The target is a transglycosylase SLT domain-containing protein from an Acidobacteriota bacterium.

Target sequence: MAVEQSADARPQRSLNQWIDALEFAESGNREWIVHRDRDGRDYYGCLQFRDTTFRYYVAKYDLAPNTNAIEVMSLLYDCAFQRRLAARMLRADAENWKHWKGTTKRIGLPPLEAAAPRAIARDQSSHDCGKLKTER

Starting minibinder: MSKKDRKREKLAEILDLLQSFLKILATQFKKAPRKLRAIRERLERGEESPATVDRKIKRLLKDFRTFAINQLKEFIKEVKKVLKRK

A model of the two together, with the target as the first chain:
């Protein structure tokens, strides 16, 4: 049996459709929700970003120029912004689905149009302690 | 720069932070009537039980409270930074 890891055989969801599924699974579309895991880490908004992960990628892609710190904080609660950031992350690096490992096991991998197919790898997710967590 | 000029700059920064904070709260608060209307419509159509509706209202209020508190904490933190700057 040839398993080519061909994402070409997967359902033809667009990246936006996959992010729709991600948002529903992560928060039920609740922009103001904050969840605290057992380690005391807070996850924010529609895609359940950690504050540190969010700020890192917002700065990396220069997505919020000319904003003060309280305006950046408010973007954690902006579903359209979080979705735009997630799309940018996934287009830049297919491995960024690993920020949502637990949910991805339930809803499947993002589509190939986001990035080239990759073997599953343990990368920068050093905080995986064997419990199902949403990585952000 | 004079001491008077430094004080003026700090006050302007604090006013900008306050304006941003109030705009953020106002923008998010305007969403609440829309969310409540959606809950009411599902109740009126019989699509959700009164117990589920009660739970959704409590959850909505808790979520908004959490947002508002976190935003206030960030505002206070940023004002403190301005006041501590020489």
């Amino acid at each position: 049996m040839a398993v080519e890891q061909s994402a070409d055989a997967r359902p033809q969801r667009s990246l936006n459709q996959w992010i729709d599924a991600l948002e529903f699974a992560e928060s039920g579309n609740r922009e103001w929700i904050v969840h605290r895991d057992r380690d005391g880490r807070d996850y924010y908004g529609c895609l359940q970003f950690r504050d540190t992960t969010f700020r890192y990628y917002v700065a990396k892609y220069d997505l919020a120029p000319n904003t003060n710190a309280i305006e950046v904080m408010s973007l954690l609660y902006d579903c359209a912004f979080q979705r735009r950031l997630a799309a940018r992350m996934l287009r830049a690096d297919a491995e960024n689905w690993k920020h949502w490992k637990g949910t991805t096991k339930r809803i499947g991998l993002p589509p190939l149009e986001a990035a080239a197919p990759r073997a599953i790898a343990r990368d920068q997710s050093s905080h995986d302690c064997g419990k199902l967590k949403t990585e952000r | 720069m004079s001491k008077k000029d430094r004080k003026r700059e700090k006050l302007a920064e604090i006013l900008d932070l306050l304006q941003s904070f109030l705009k953020i709260l106002a923008t998010q608060f305007k969403k609440a009537p829309r969310k409540l209307r959606a809950i009411r419509e599902r109740l009126e159509r019989g699509e959700e039980s009164p117990a589920t509706v009660d739970r959704k209202i409590k959850r909505l209020l808790k979520d908004f409270r959490t947002f508002a508190i976190n935003q206030l904490k960030e505002f206070i933190k940023e004002v403190k930074k301005v006041l501590k700057r020489k």

All structures and binding outcomes described here come from computation, not measurement.

The first candidate carries D63R and Q71W, both in the binder's second helix. D63 forms a salt bridge with target R30 and rests against W32 and I33, while Q71 hydrogen-bonds to the backbone of target I70 and touches S74. When these substitutions are introduced, the predicted complex is far weaker, and no reliable binding arrangement emerges. Arginine may repel target R30, and tryptophan may be too bulky. The starting design remains the parent sequence, the basis for the next candidate.

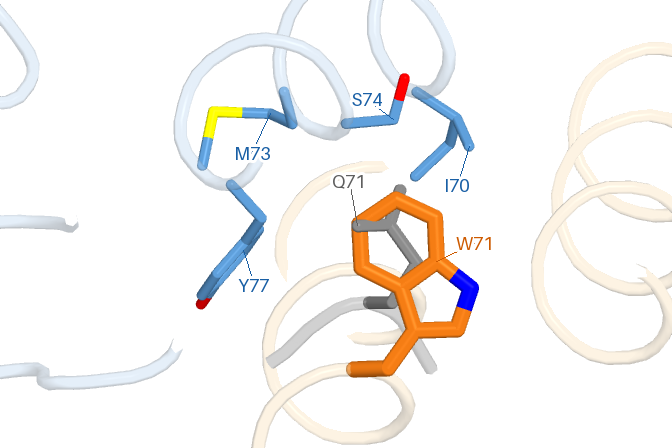
Q71W near target I70, M73, S74 and Y77, with the old side chain gray, the new one orange and target residues blue. These views use one predicted model apiece and draw its polar contacts as dashes; only those that persist from model to model count as bonds in the text.

The next candidate combines K35S and F75Y. K35, in the first helix, pairs with target E31 and leans on W32; F75, in the second, lies against target I70. Compared with the parent sequence, predicted binding is far worse. Y75 still meets I70, but S35 makes no lasting contact, probably because serine is too short.

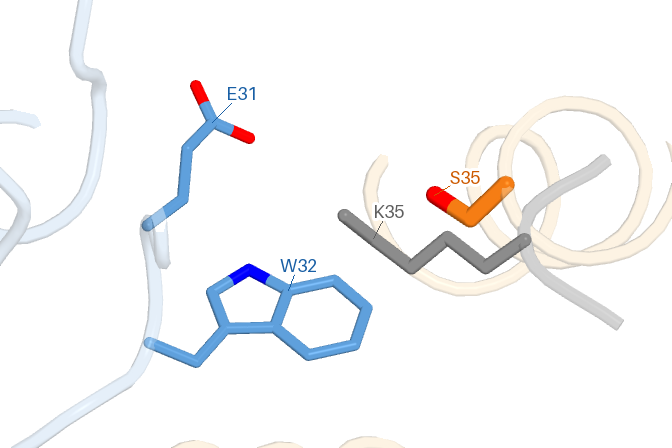
K35S beside target E31 and W32.

Q28N and K35Y both alter the first helix, where Q28 hydrogen-bonds to and rests on target W32, and K35 bridges to target E31. The predicted affinity improves. N28 keeps both interactions, while Y35 hydrogen-bonds to E31 and lies against E31 and W32. Binder K31 gains a salt bridge to target D78, although binder E74 loses one to target R55. Tyrosine plausibly suits this spot by offering both a ring and a hydroxyl, but its effect is not isolated. This candidate becomes the parent sequence.

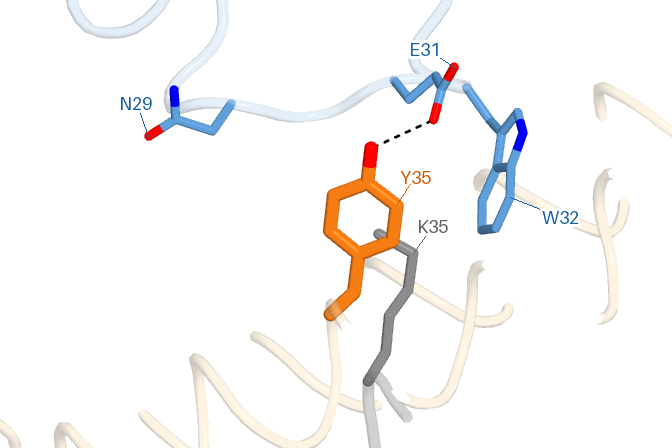
K35Y with target N29, E31 and W32.

Next come I24V, N28F and F67I. I24 touches target I70, E71 and S74, N28 hydrogen-bonds to target W32, and F67 contacts target W32 and Y77. Introducing them brings a steep decline in predicted binding. V24 reaches only S74, F28 cannot make the hydrogen bond, and binder Y35 loses its own bond to E31. I67 keeps both partners, though it may cover them less well than a ring.

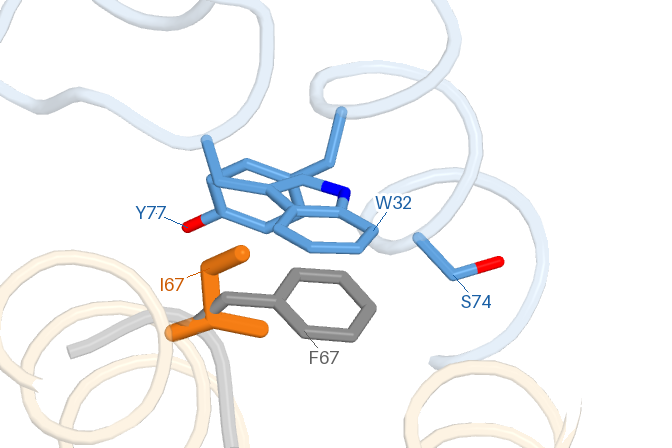
F67I among target W32, S74 and Y77.

Y35F, L60A and Q71E replace the tyrosine bonded to target E31, a leucine against target W32, and the glutamine bonded to the target I70 backbone. This combination counts as a loss for predicted binding. F35 has no steady contact, suggesting that the hydroxyl holds the ring in place. A60 scarcely reaches W32, and E71 bonds to the target S74 backbone instead.

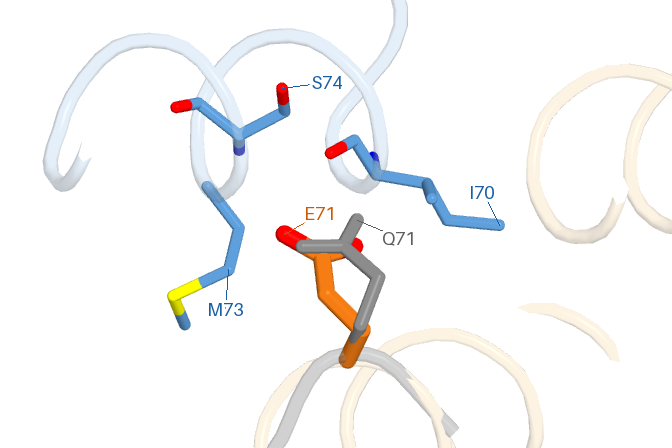
Q71E with target I70, M73 and S74.

Another candidate carries L17Y, F21I and F67V. L17 rests on target I70, F21 only grazes it, and F67 meets target W32 and Y77. With these changes, the modelled complex is much weaker. Y17 adds contact with target N68 and the other two keep their partners, but binder N28 and Q71 lose their hydrogen bonds. Removing two aromatic rings may unsettle the helices.

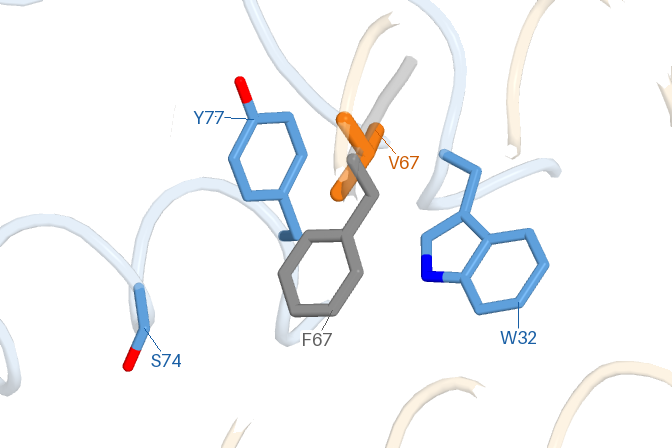
F67V with target W32, S74 and Y77.

F21K and F64R exchange phenylalanines that respectively brush target I70 and press on target W32. Predicted binding falls far below that of the parent sequence, and the binder cannot be placed with confidence. Charges at these hydrophobic positions may disrupt the interface or the binder's own fold.

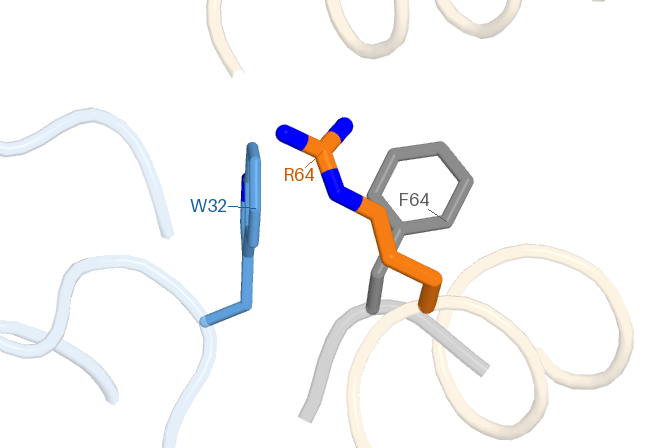
F64R near target W32, with the candidate laid onto the parent sequence's pose.

A32L, P33G and Q71M follow. A32 hardly reaches target W32, P33 has no steady contact, and Q71 bonds to the target I70 backbone while touching M73 and S74. The computed affinity rises. L32 now rests on W32, G33 stays clear of the target, and M71 trades the hydrogen bond for packing against I70, M73 and S74. Added hydrophobic contact is a likely explanation, though no single substitution can be credited. This candidate becomes the parent sequence.

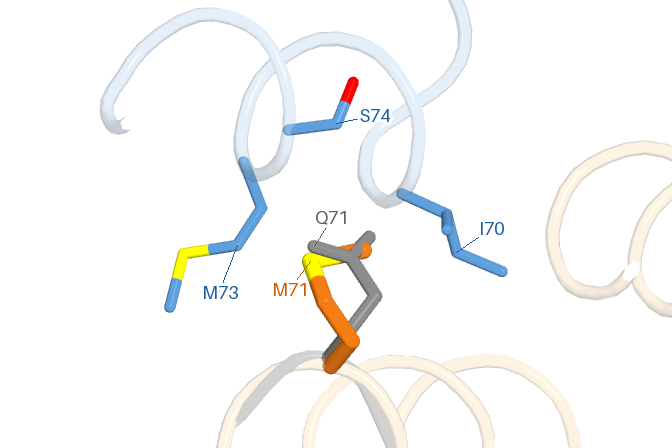
Q71M against target I70, M73 and S74.

Y35K and R59I remove the tyrosine at target E31 and W32, and a second-helix arginine close to the like charge of target R30. Introduce both, and predicted binding hardly shifts. K35 restores the salt bridge to E31 and touches W32, while I59 meets R30 without repulsion. Lysine and tyrosine thus both seem workable at position 35. The parent sequence is retained.

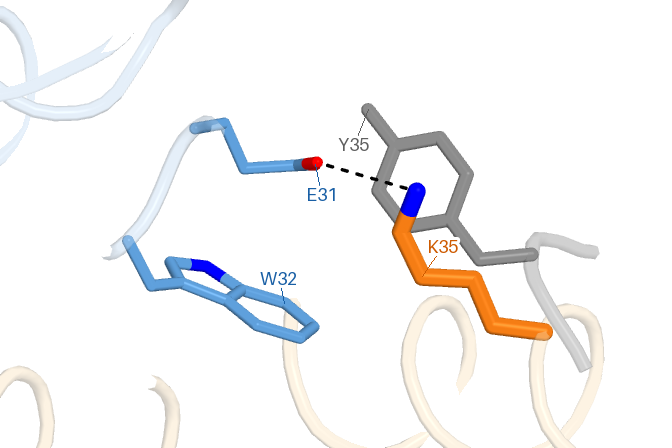
Y35K beside target E31 and W32.

In the following candidate, L32R and F64Y replace residues lying on target W32, and F75M replaces one on target I70. The set is a heavy loss for predicted binding. R32 and M75 keep their partners, but Y64 has no stable contact, and binder N28 also parts from W32. Extra polarity may disturb the packing around this tryptophan.

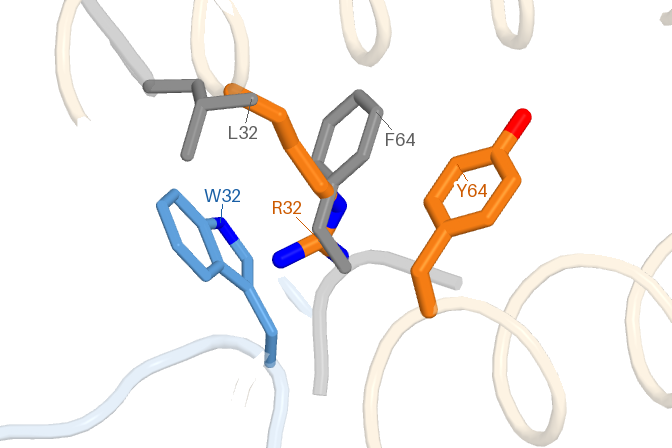
L32R and F64Y around target W32.

F21Y and M71K alter the residue skimming target I70 and the methionine covering target I70, M73 and S74. When they are introduced, the predicted complex is weaker. Y21 makes no steady contact, and K71 turns to the target M73 backbone and Y77. A charged side chain probably fits this largely nonpolar patch less well.

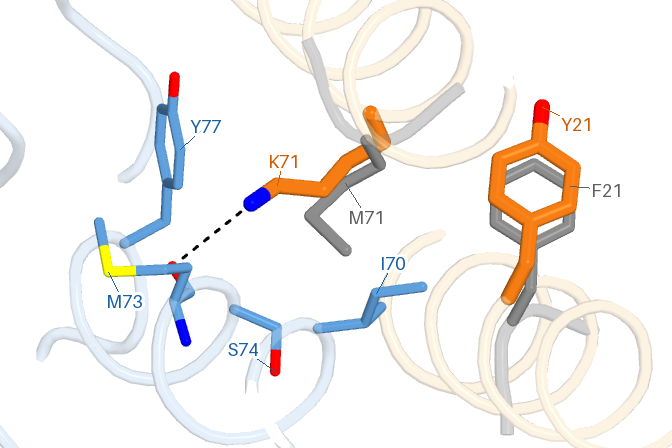
M71K and F21Y with target I70, M73, S74 and Y77.

R59E reverses the charge facing target R30, and E74F replaces a glutamate touching target I70 and M73. Relative to the parent sequence, predicted binding is about equivalent. E59 forms a salt bridge with R30, and F74 adds contact with target A69, but binder M71 loses I70 and binder Y35 no longer packs on E31. These changes may cancel, and the parent sequence stays.

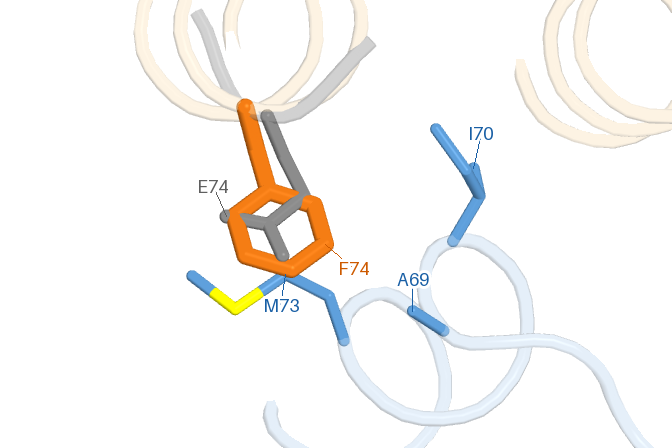
E74F with target A69, I70 and M73.

L60I and D63V change the leucine on target W32 and the aspartate that bridges to target R30 and touches W32 and I33. The predicted affinity declines. I60 meets both R30 and W32, but V63 retains only I33, and binder Y35 lets go of target E31. The missing salt bridge is a plausible cause, consistent with the candidate carrying D63R.

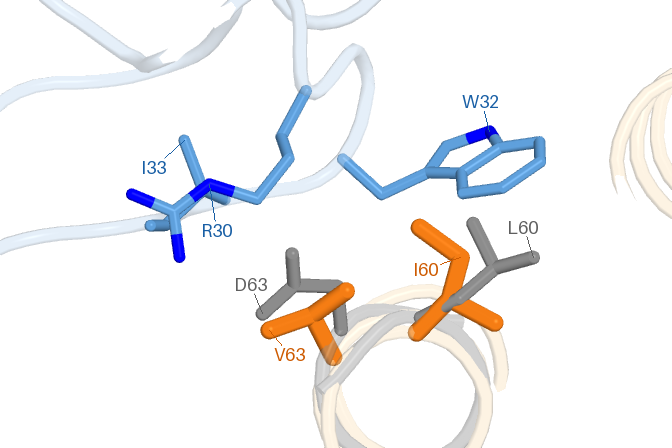
D63V and L60I with target R30, W32 and I33.

I24S, L60Y and F67Y replace an isoleucine on target I70, E71 and S74, a leucine on target W32, and a phenylalanine on target W32 and Y77. Together they leave predicted binding essentially unchanged. S24 hydrogen-bonds to S74, perhaps offsetting its lost packing, and Y60 only grazes W32. Y67 keeps both partners and, unlike isoleucine or valine, preserves the ring. The parent sequence is kept.

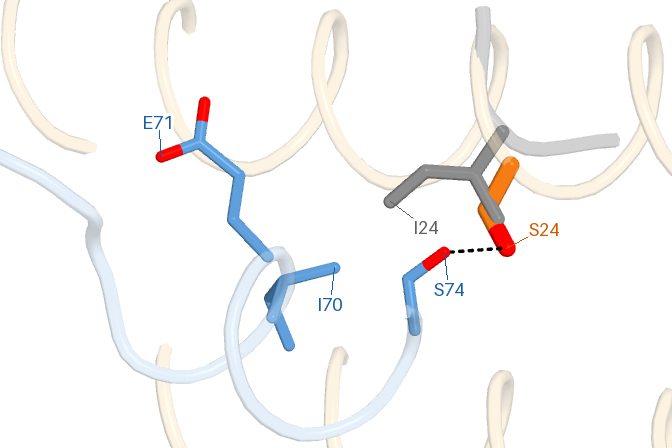
I24S with target I70, E71 and S74.

K31M and L32Q affect first-helix neighbours that both touch target W32, with K31 also bridging to target E31 and D78. The pair is a major setback for predicted binding, leaving no dependable model of the complex. Methionine cannot form those salt bridges and glutamine is more polar than leucine, so either could be responsible.

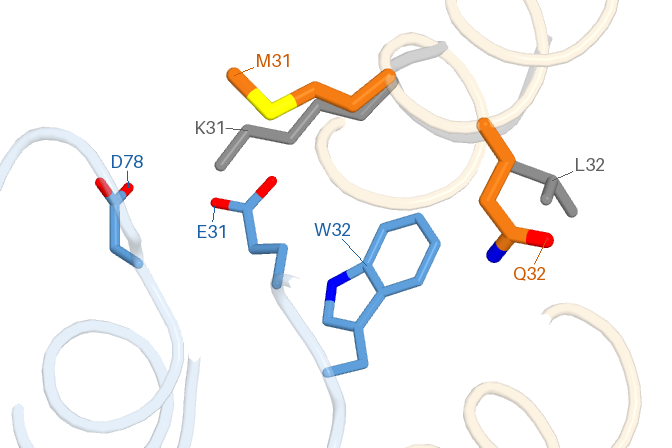
K31M and L32Q near target E31, W32 and D78, with the candidate laid onto the parent sequence's pose.

R59I and F75I replace the arginine beside target R30 and the phenylalanine on target I70. With both in place, the modelled complex is about as tight as before. Each isoleucine keeps its predecessor's partner. Binder K62 now approaches R30, which may offset the repulsion removed at position 59. The parent sequence stands.

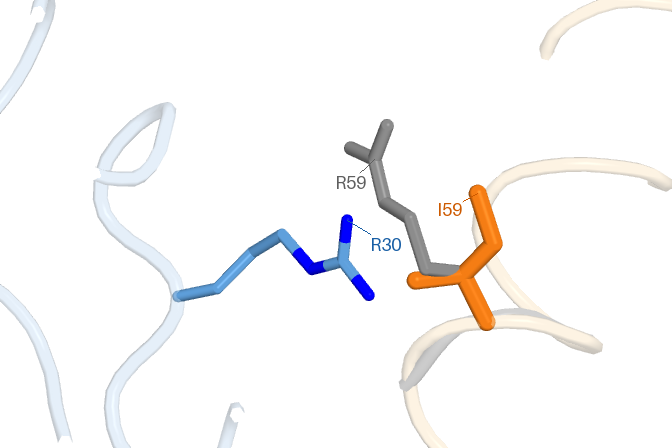
R59I beside target R30.

The best design overall carries Q28N, A32L, P33G, K35Y and Q71M. It has a confidently modelled interface and is predicted to bind better than the starting design.

Final sequence: MSKKDRKREKLAEILDLLQSFLKILATNFKKLGRYLRAIRERLERGEESPATVDRKIKRLLKDFRTFAINMLKEFIKEVKKVLKRK

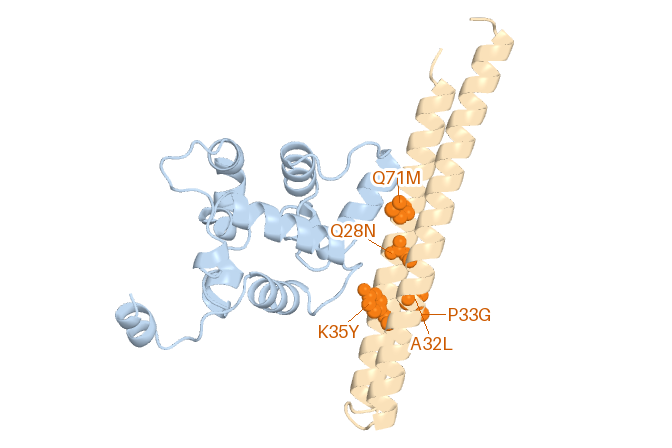
The final complex, with the target pale blue, the binder pale orange and side chains that differ from the start as orange spheres.

The predictions favor a binder that surrounds target W32 and covers the helical patch around target I70, although the substitutions were always tested in groups. Around W32, they favor hydrophobic L32 and F64, an aromatic ring at position 67, and a hydrogen-bonding side chain such as N28. On the I70 patch, they favor methionine at position 71, supported by L17 and by phenylalanine or isoleucine at 75. Among the polar contacts, they favor K31 facing target E31 and D78, D63 facing target R30, and tyrosine or lysine at 35 to reach target E31. Binder positions 59 and 74 appear more tolerant. The predictions argue against replacing F21 or F64, placing a charge or a tryptophan at 71, putting isoleucine or valine at 67, and giving up the salt bridges of K31 and D63.